Interviewer: The surface this nanobody covers spans helices, strands and loops of succinyl-CoA synthetase subunit alpha from the DPANN group, possibly a single domain of it.

The target is MTINDSFKTYEFYANADLSKYAGQWVAIVDNKVVAHGKNVKKILKEAEKEAPKAIPFIAKVPLRDILLW

The starting binder is QVQLVESGGGLVQAGGSLRLSCAASGYTSSIGYMGWYRQAPGKERELVAGIIYLIGKTYYADSVKGRFTISRDNAKNTVYLQMNSLKPEDTAVYYCAARTFERPFIYYWGQGTQVTVSS

Designer: All structures and outcomes here are computed, and none is measured. Numbering runs sequentially along each chain, without an antibody scheme. The starting binder has no reliably predicted placement, and each design is compared with the best so far, the working design.

Interviewer: Does G32Y, in CDR1, improve, impair or maintain binding?

Designer: It is predicted to improve it greatly. Where glycine has no side chain, Tyr32 lies against target Ile58 and hydrogen-bonds to that strand residue's backbone, probably anchoring the binder. This becomes the working design.

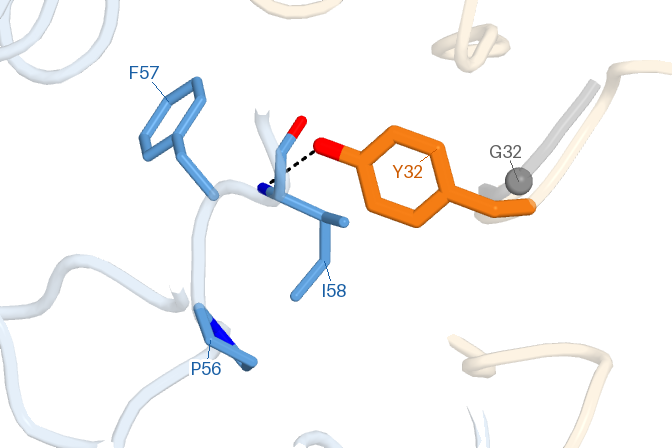
G32Y beside target Pro56, Phe57 and Ile58, with the old residue gray, the new one orange and the target blue. Each close-up shows one of several predicted models, with close polar atoms joined by dashes; the description keeps to bonds found in a majority of the models.

Interviewer: After F105V, in CDR3, does the binder attach better?

Designer: No, far less well in the prediction. Phe105 reaches target Thr9, Tyr10 and Tyr13 on a helix and Phe57 and Ala59 on a strand. Valine keeps only Tyr10 and Phe57, and seems too short to span this largely aromatic patch.

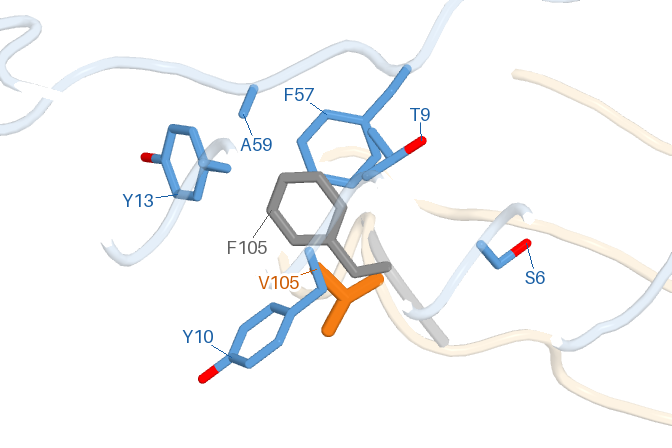
F105V with target Thr9, Tyr10, Tyr13, Phe57 and Ala59.

Interviewer: Is the Y33F+Y107N version a better binder?

Designer: It is predicted to be poorer. In CDR1, Phe33 meets target Ile55 just as tyrosine does. In CDR3, Tyr107 rests on target Ser6, which asparagine only grazes. That lost contact may matter, but the substitutions aren't separated.

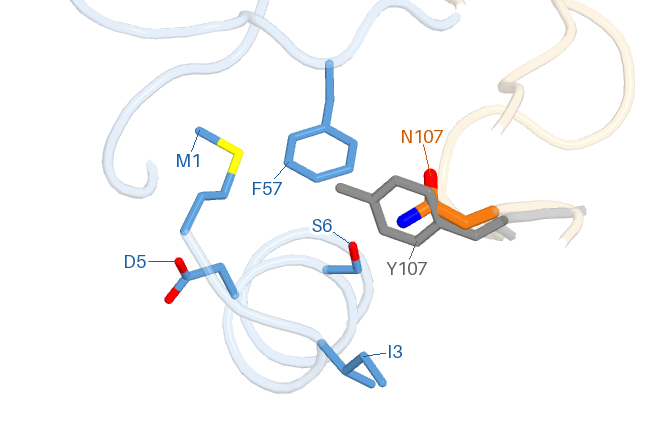
Y107N near target Ile3, Ser6 and Phe57.

Interviewer: What is your estimate for Y53D+R99W?

Designer: Binding likely improves. Position 53, in CDR2, has no lasting target contact either way. In CDR3, Arg99 touches target Phe57, while tryptophan's broad ring also covers Asn4 and Ile55. Binder Tyr37 and Tyr107 pick up target Ile3, and binder Leu54 shifts from target Val40 and Leu44 to Lys41. The contacts point toward tryptophan without isolating it. Both substitutions join the working design.

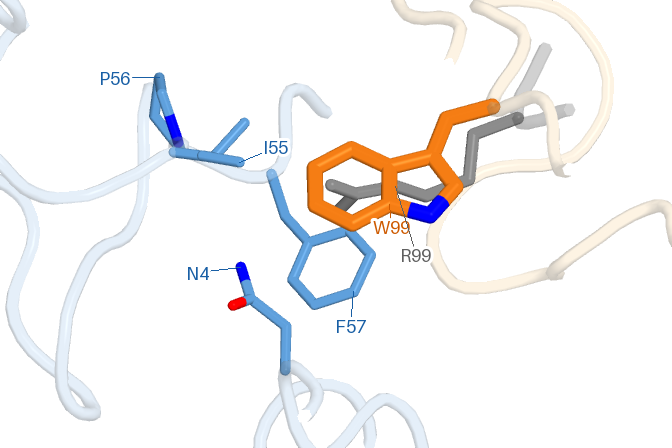
R99W with target Asn4, Ile55, Pro56 and Phe57.

Interviewer: Does I52N+L54W, in CDR2, make it attach better?

Designer: No, predicted attachment is much weaker. Binder Ile52 and Leu54 lie along a target helix, at Leu44 and Lys41 respectively, and the variant has no dependable placement. Either a polar group beside leucine or tryptophan's bulk could be responsible.

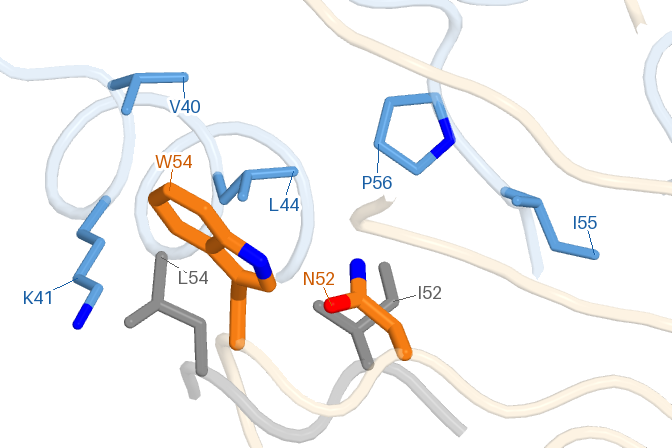
I52N+L54W near target Val40, Lys41 and Leu44.

Interviewer: How does W99K compare with the working design?

Designer: It is a far poorer binder, as modelled. Lysine gives up target Asn4 and Ile55 and only brushes Phe57, while binder Phe105 loses target Thr9 and Ile28. A thin, charged chain apparently cannot replace a flat ring on this mostly nonpolar surface.

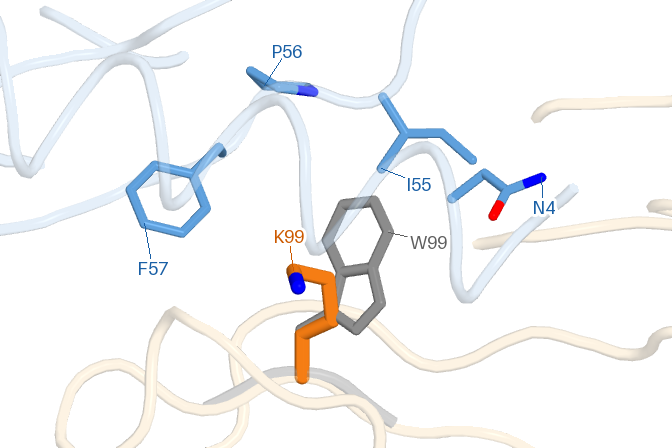
W99K with target Asn4, Ile55 and Phe57.

Interviewer: Would I52P+F105I improve, impair or maintain binding?

Designer: It likely impairs it severely. The model no longer settles on a placement. At stake are Ile52's contact with target Leu44 and Phe105's whole patch, which in the working design includes target Ile28 and a backbone hydrogen bond to Ser6. Either substitution could be to blame.

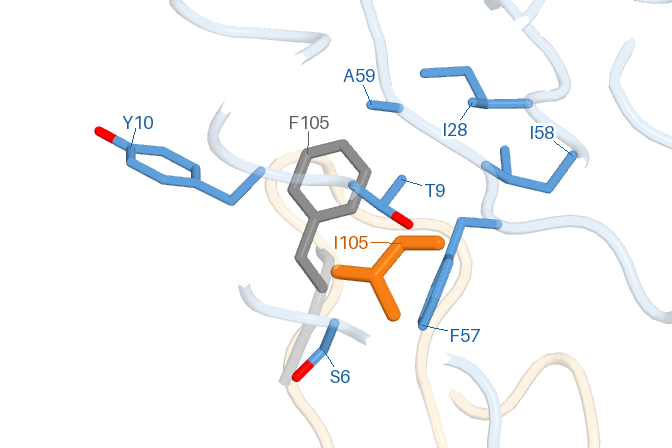
F105I, laid onto the earlier design's pose, with target Tyr10, Ile28, Phe57 and Ala59.

Interviewer: Does it attach better with F105S?

Designer: No, the prediction is far worse. Of the patch phenylalanine fills, serine merely skims target Tyr10, and binder Trp99 loses target Phe57. A small polar side chain presumably leaves this surface uncovered and unsettles its neighbours.

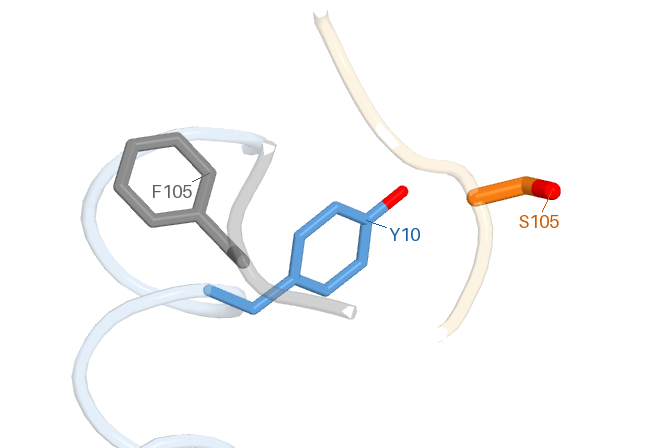
F105S near target Tyr10, with the old binder laid onto the new pose.

Interviewer: Is Y59R, in CDR2, the better binder?

Designer: No, it is predicted to be much poorer. Tyr59 lies across the target loop at Lys53, Ala54 and Ile55, and with arginine the placement becomes uncertain. Losing the ring may be the cause, and a positive charge near target Lys53 may add to it.

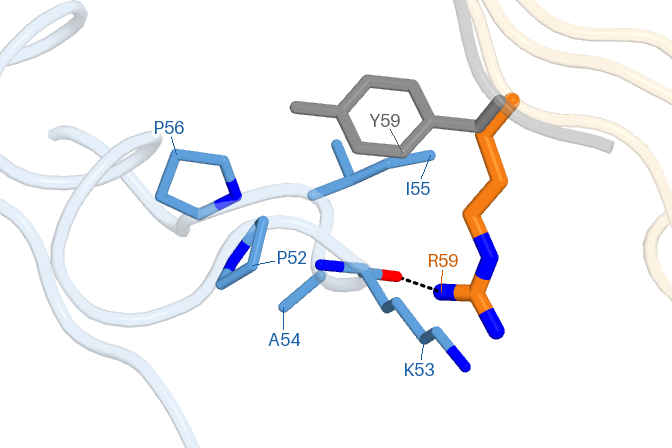
Y59R beside target Lys53, Ala54 and Ile55.

Interviewer: What should F101T, in CDR3, do to binding?

Designer: It likely maintains it. Phe101 touches target Trp25, Val40 and Ile58, and threonine loses only Val40. Meanwhile binder Tyr32 gains target Leu44, and binder Tyr59 hydrogen-bonds to the backbone of target Ala54. A ring seems dispensable here, but with no gain the working design keeps Phe101.

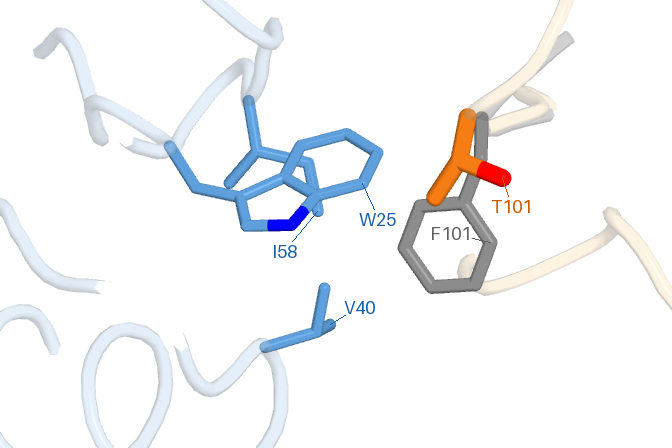
F101T with target Trp25, Val40 and Ile58.

Interviewer: Does L54E+W99R attach better?

Designer: No, less well by the prediction. Glu54 keeps leucine's contact with target Lys41 and adds Leu44, though no salt bridge appears. Arg99 keeps target Phe57 and hydrogen-bonds to the Pro56 backbone, but loses Asn4 and Ile55. Binder Tyr37 and Tyr107 also release target Ile3. This fits a preference for tryptophan, though glutamate's share is unknown.

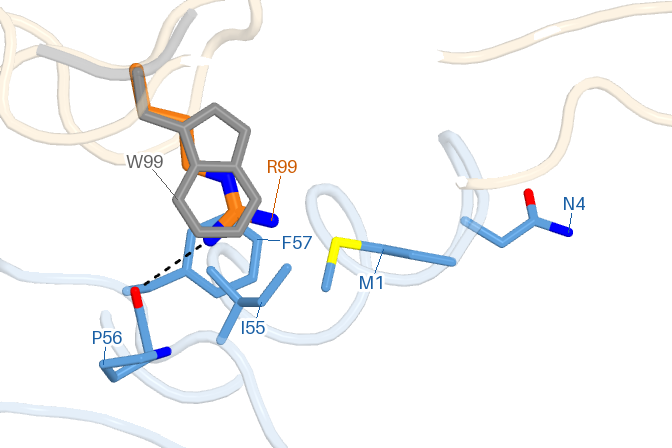
W99R with target Asn4, Ile55, Pro56 and Phe57.

Interviewer: Is F105M a better binder than the working design?

Designer: It is computed to be far poorer. Methionine retains only target Phe57 from phenylalanine's patch, and binder Trp99 and Tyr107 lose contacts with target Asn4. Hydrophobicity alone seems insufficient, so the ring's shape probably matters.

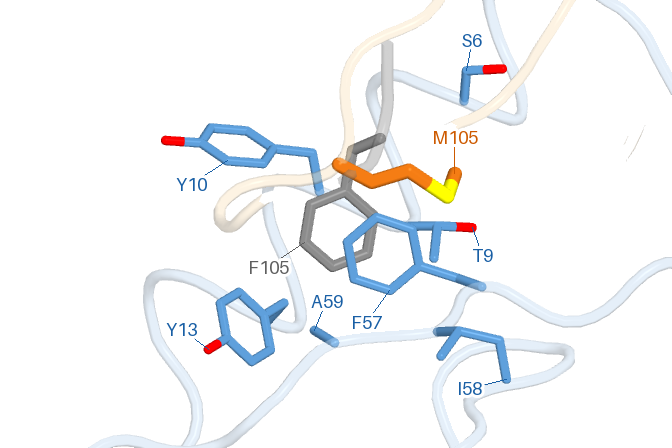
F105M with target Thr9, Tyr10, Tyr13 and Phe57.

Interviewer: What do you expect from E102D+Y107E, both in CDR3?

Designer: Binding is likely impaired. Position 102 has no persistent target contact in either form. Tyr107 covers target Ile3, Asn4 and Ser6 and hydrogen-bonds to the Asn4 backbone, whereas glutamate offers just a hydrogen bond to Ser6. That looks a poor trade, although Asp102 could also affect the loop.

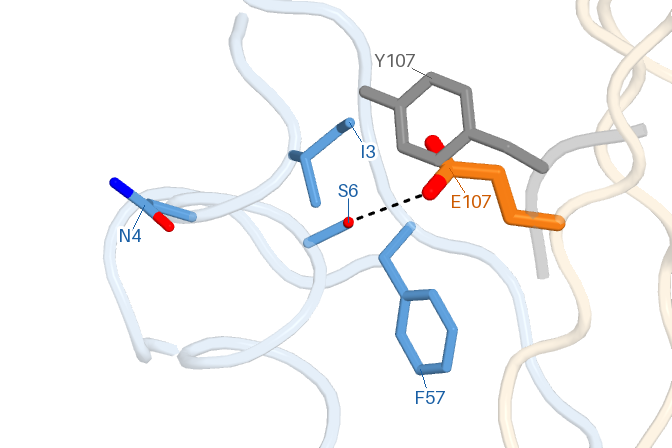
Y107E with target Ile3, Asn4 and Ser6.

Interviewer: Does I52P by itself attach better?

Designer: No, far less well in the model. Isoleucine leans on target Leu44, and with proline no trustworthy placement emerges. Proline may remove that nonpolar contact or distort CDR2. It is damaging enough alone that the earlier pairing says little about F105I.

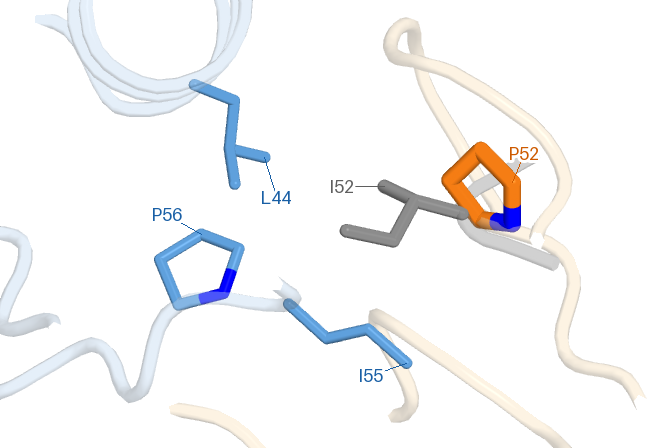
I52P, laid onto the earlier design's pose, with target Leu44, Ile55 and Pro56.

Interviewer: Is the Y32N version better?

Designer: It is a much poorer binder by prediction. In the working design, Tyr32 sits against target Ile58 and hydrogen-bonds to the backbones of Pro56 and Ile58. Asparagine loses those bonds and only grazes Leu44 and Ile58. Though polar, it apparently lacks the reach and ring surface required.

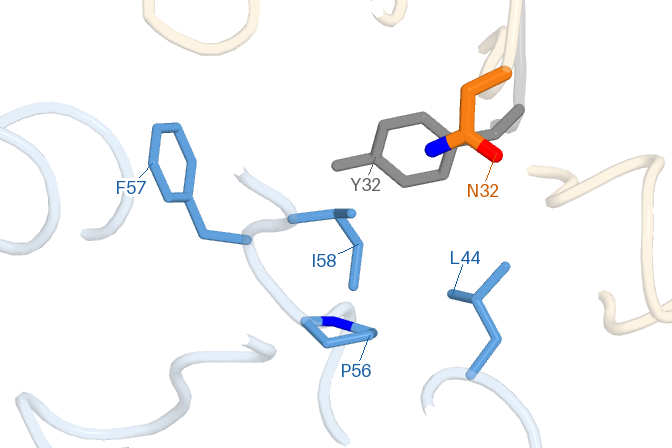
Y32N with target Leu44, Pro56 and Ile58.

Interviewer: Does F101L+I106Y, in CDR3, improve, impair or maintain binding?

Designer: It likely improves it. Leu101 meets target Trp25, Val40 and Ile58, just as phenylalanine does, and position 106 holds no steady target contact before or after. The contacts don't explain the gain or show which substitution supplies it. Both enter the working design.

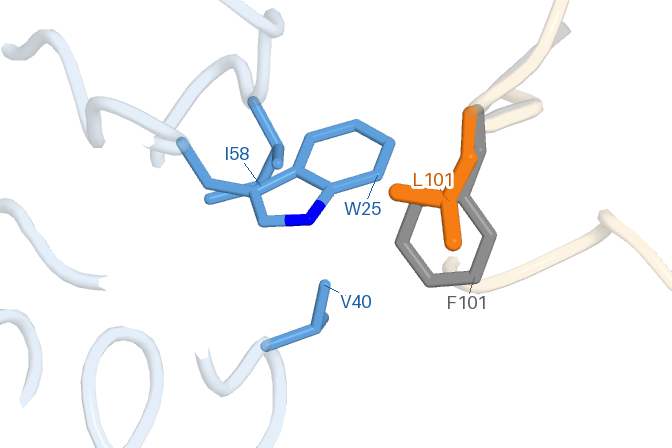
F101L with target Trp25, Val40 and Ile58.

Interviewer: With Y59W+F105L, does it attach better?

Designer: No, it is expected to attach less well. Trp59 keeps tyrosine's loop contacts, adds target Pro56 and hydrogen-bonds to the backbones of target Pro52 and Ala54, while binder Lys57 loses its bond to Pro52. Leu105 holds much of phenylalanine's patch but misses target Ile28 and Ala59. Incomplete filling may outweigh the added contacts, though neither substitution is isolated.

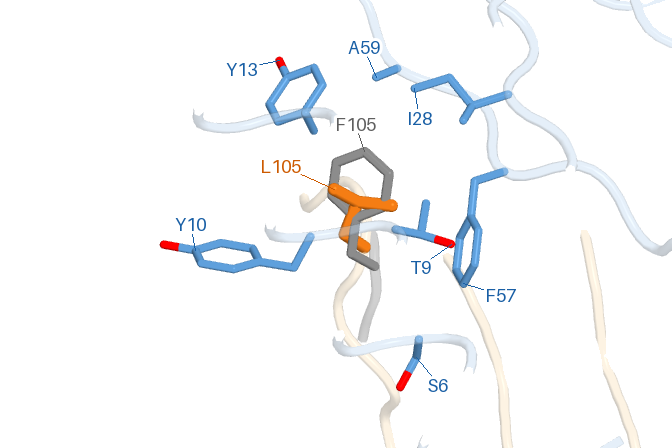
F105L with target Tyr10, Tyr13, Ile28, Phe57 and Ala59.

Interviewer: Is L101G+F105Y the better binder?

Designer: No, it is predicted to be far poorer. Glycine loses target Val40 and Ile58 and scarcely reaches Trp25. Tyr105 gains a hydrogen bond to the backbone of target Tyr13 but loses Ile28 and Ala59. Binder Tyr32 also loses its hydrogen bonds to the target backbone. A looser loop, the added hydroxyl or both could displace the interface.

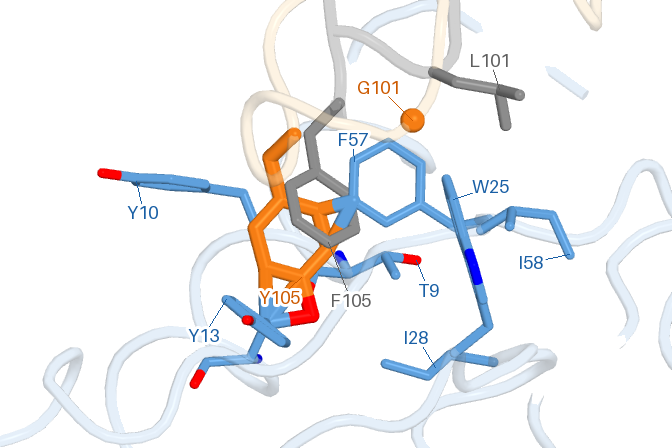
L101G+F105Y with target Tyr13, Trp25, Ile28 and Ile58.

Interviewer: Which design is best overall?

Designer: The one carrying G32Y+Y53D+R99W+F101L+I106Y. It has a confidently modelled interface and is predicted to bind far better than the start.

Its sequence is QVQLVESGGGLVQAGGSLRLSCAASGYTSSIYYMGWYRQAPGKERELVAGIIDLIGKTYYADSVKGRFTISRDNAKNTVYLQMNSLKPEDTAVYYCAAWTLERPFYYYWGQGTQVTVSS

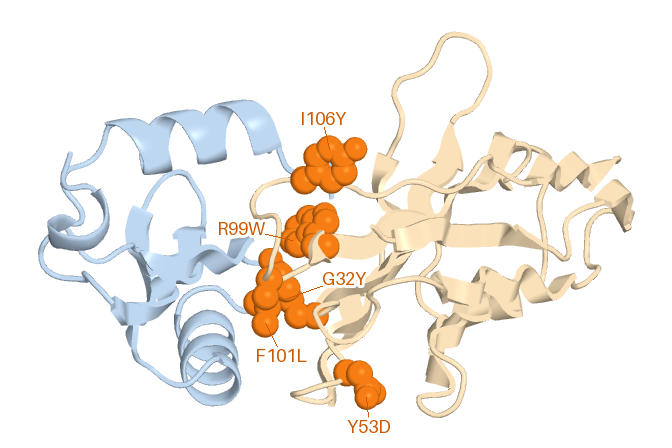
The final complex, with the target pale blue, the binder pale orange and side chains that differ from the start as orange spheres.

Interviewer: What does this target want from a binder?

Designer: The predictions favor aromatic side chains around the target's Ile55 to Ala59 stretch. Binder Tyr32 bonds to its backbone, Trp99 covers Ile55 and Phe57, and Phe105 bridges from Phe57 and Ala59 to Ile28 and the Tyr10 helix. Binder Tyr59 covers the adjoining loop, and Tyr107, with less direct evidence, suits target Ile3 and Ser6.

Along the other target helix, they favor keeping nonpolar Ile52 against Leu44, while binder Leu54 and Ile55 add contacts and binder Lys57 forms a salt bridge with target Glu48. Binder position 101 is more tolerant, with leucine in the best design.

They argue against proline at binder position 52, asparagine at 32, positive charges at 59 and 99, and small or flexible replacements for Phe105. In these designs, a new hydrogen bond seldom makes up for lost nonpolar contact.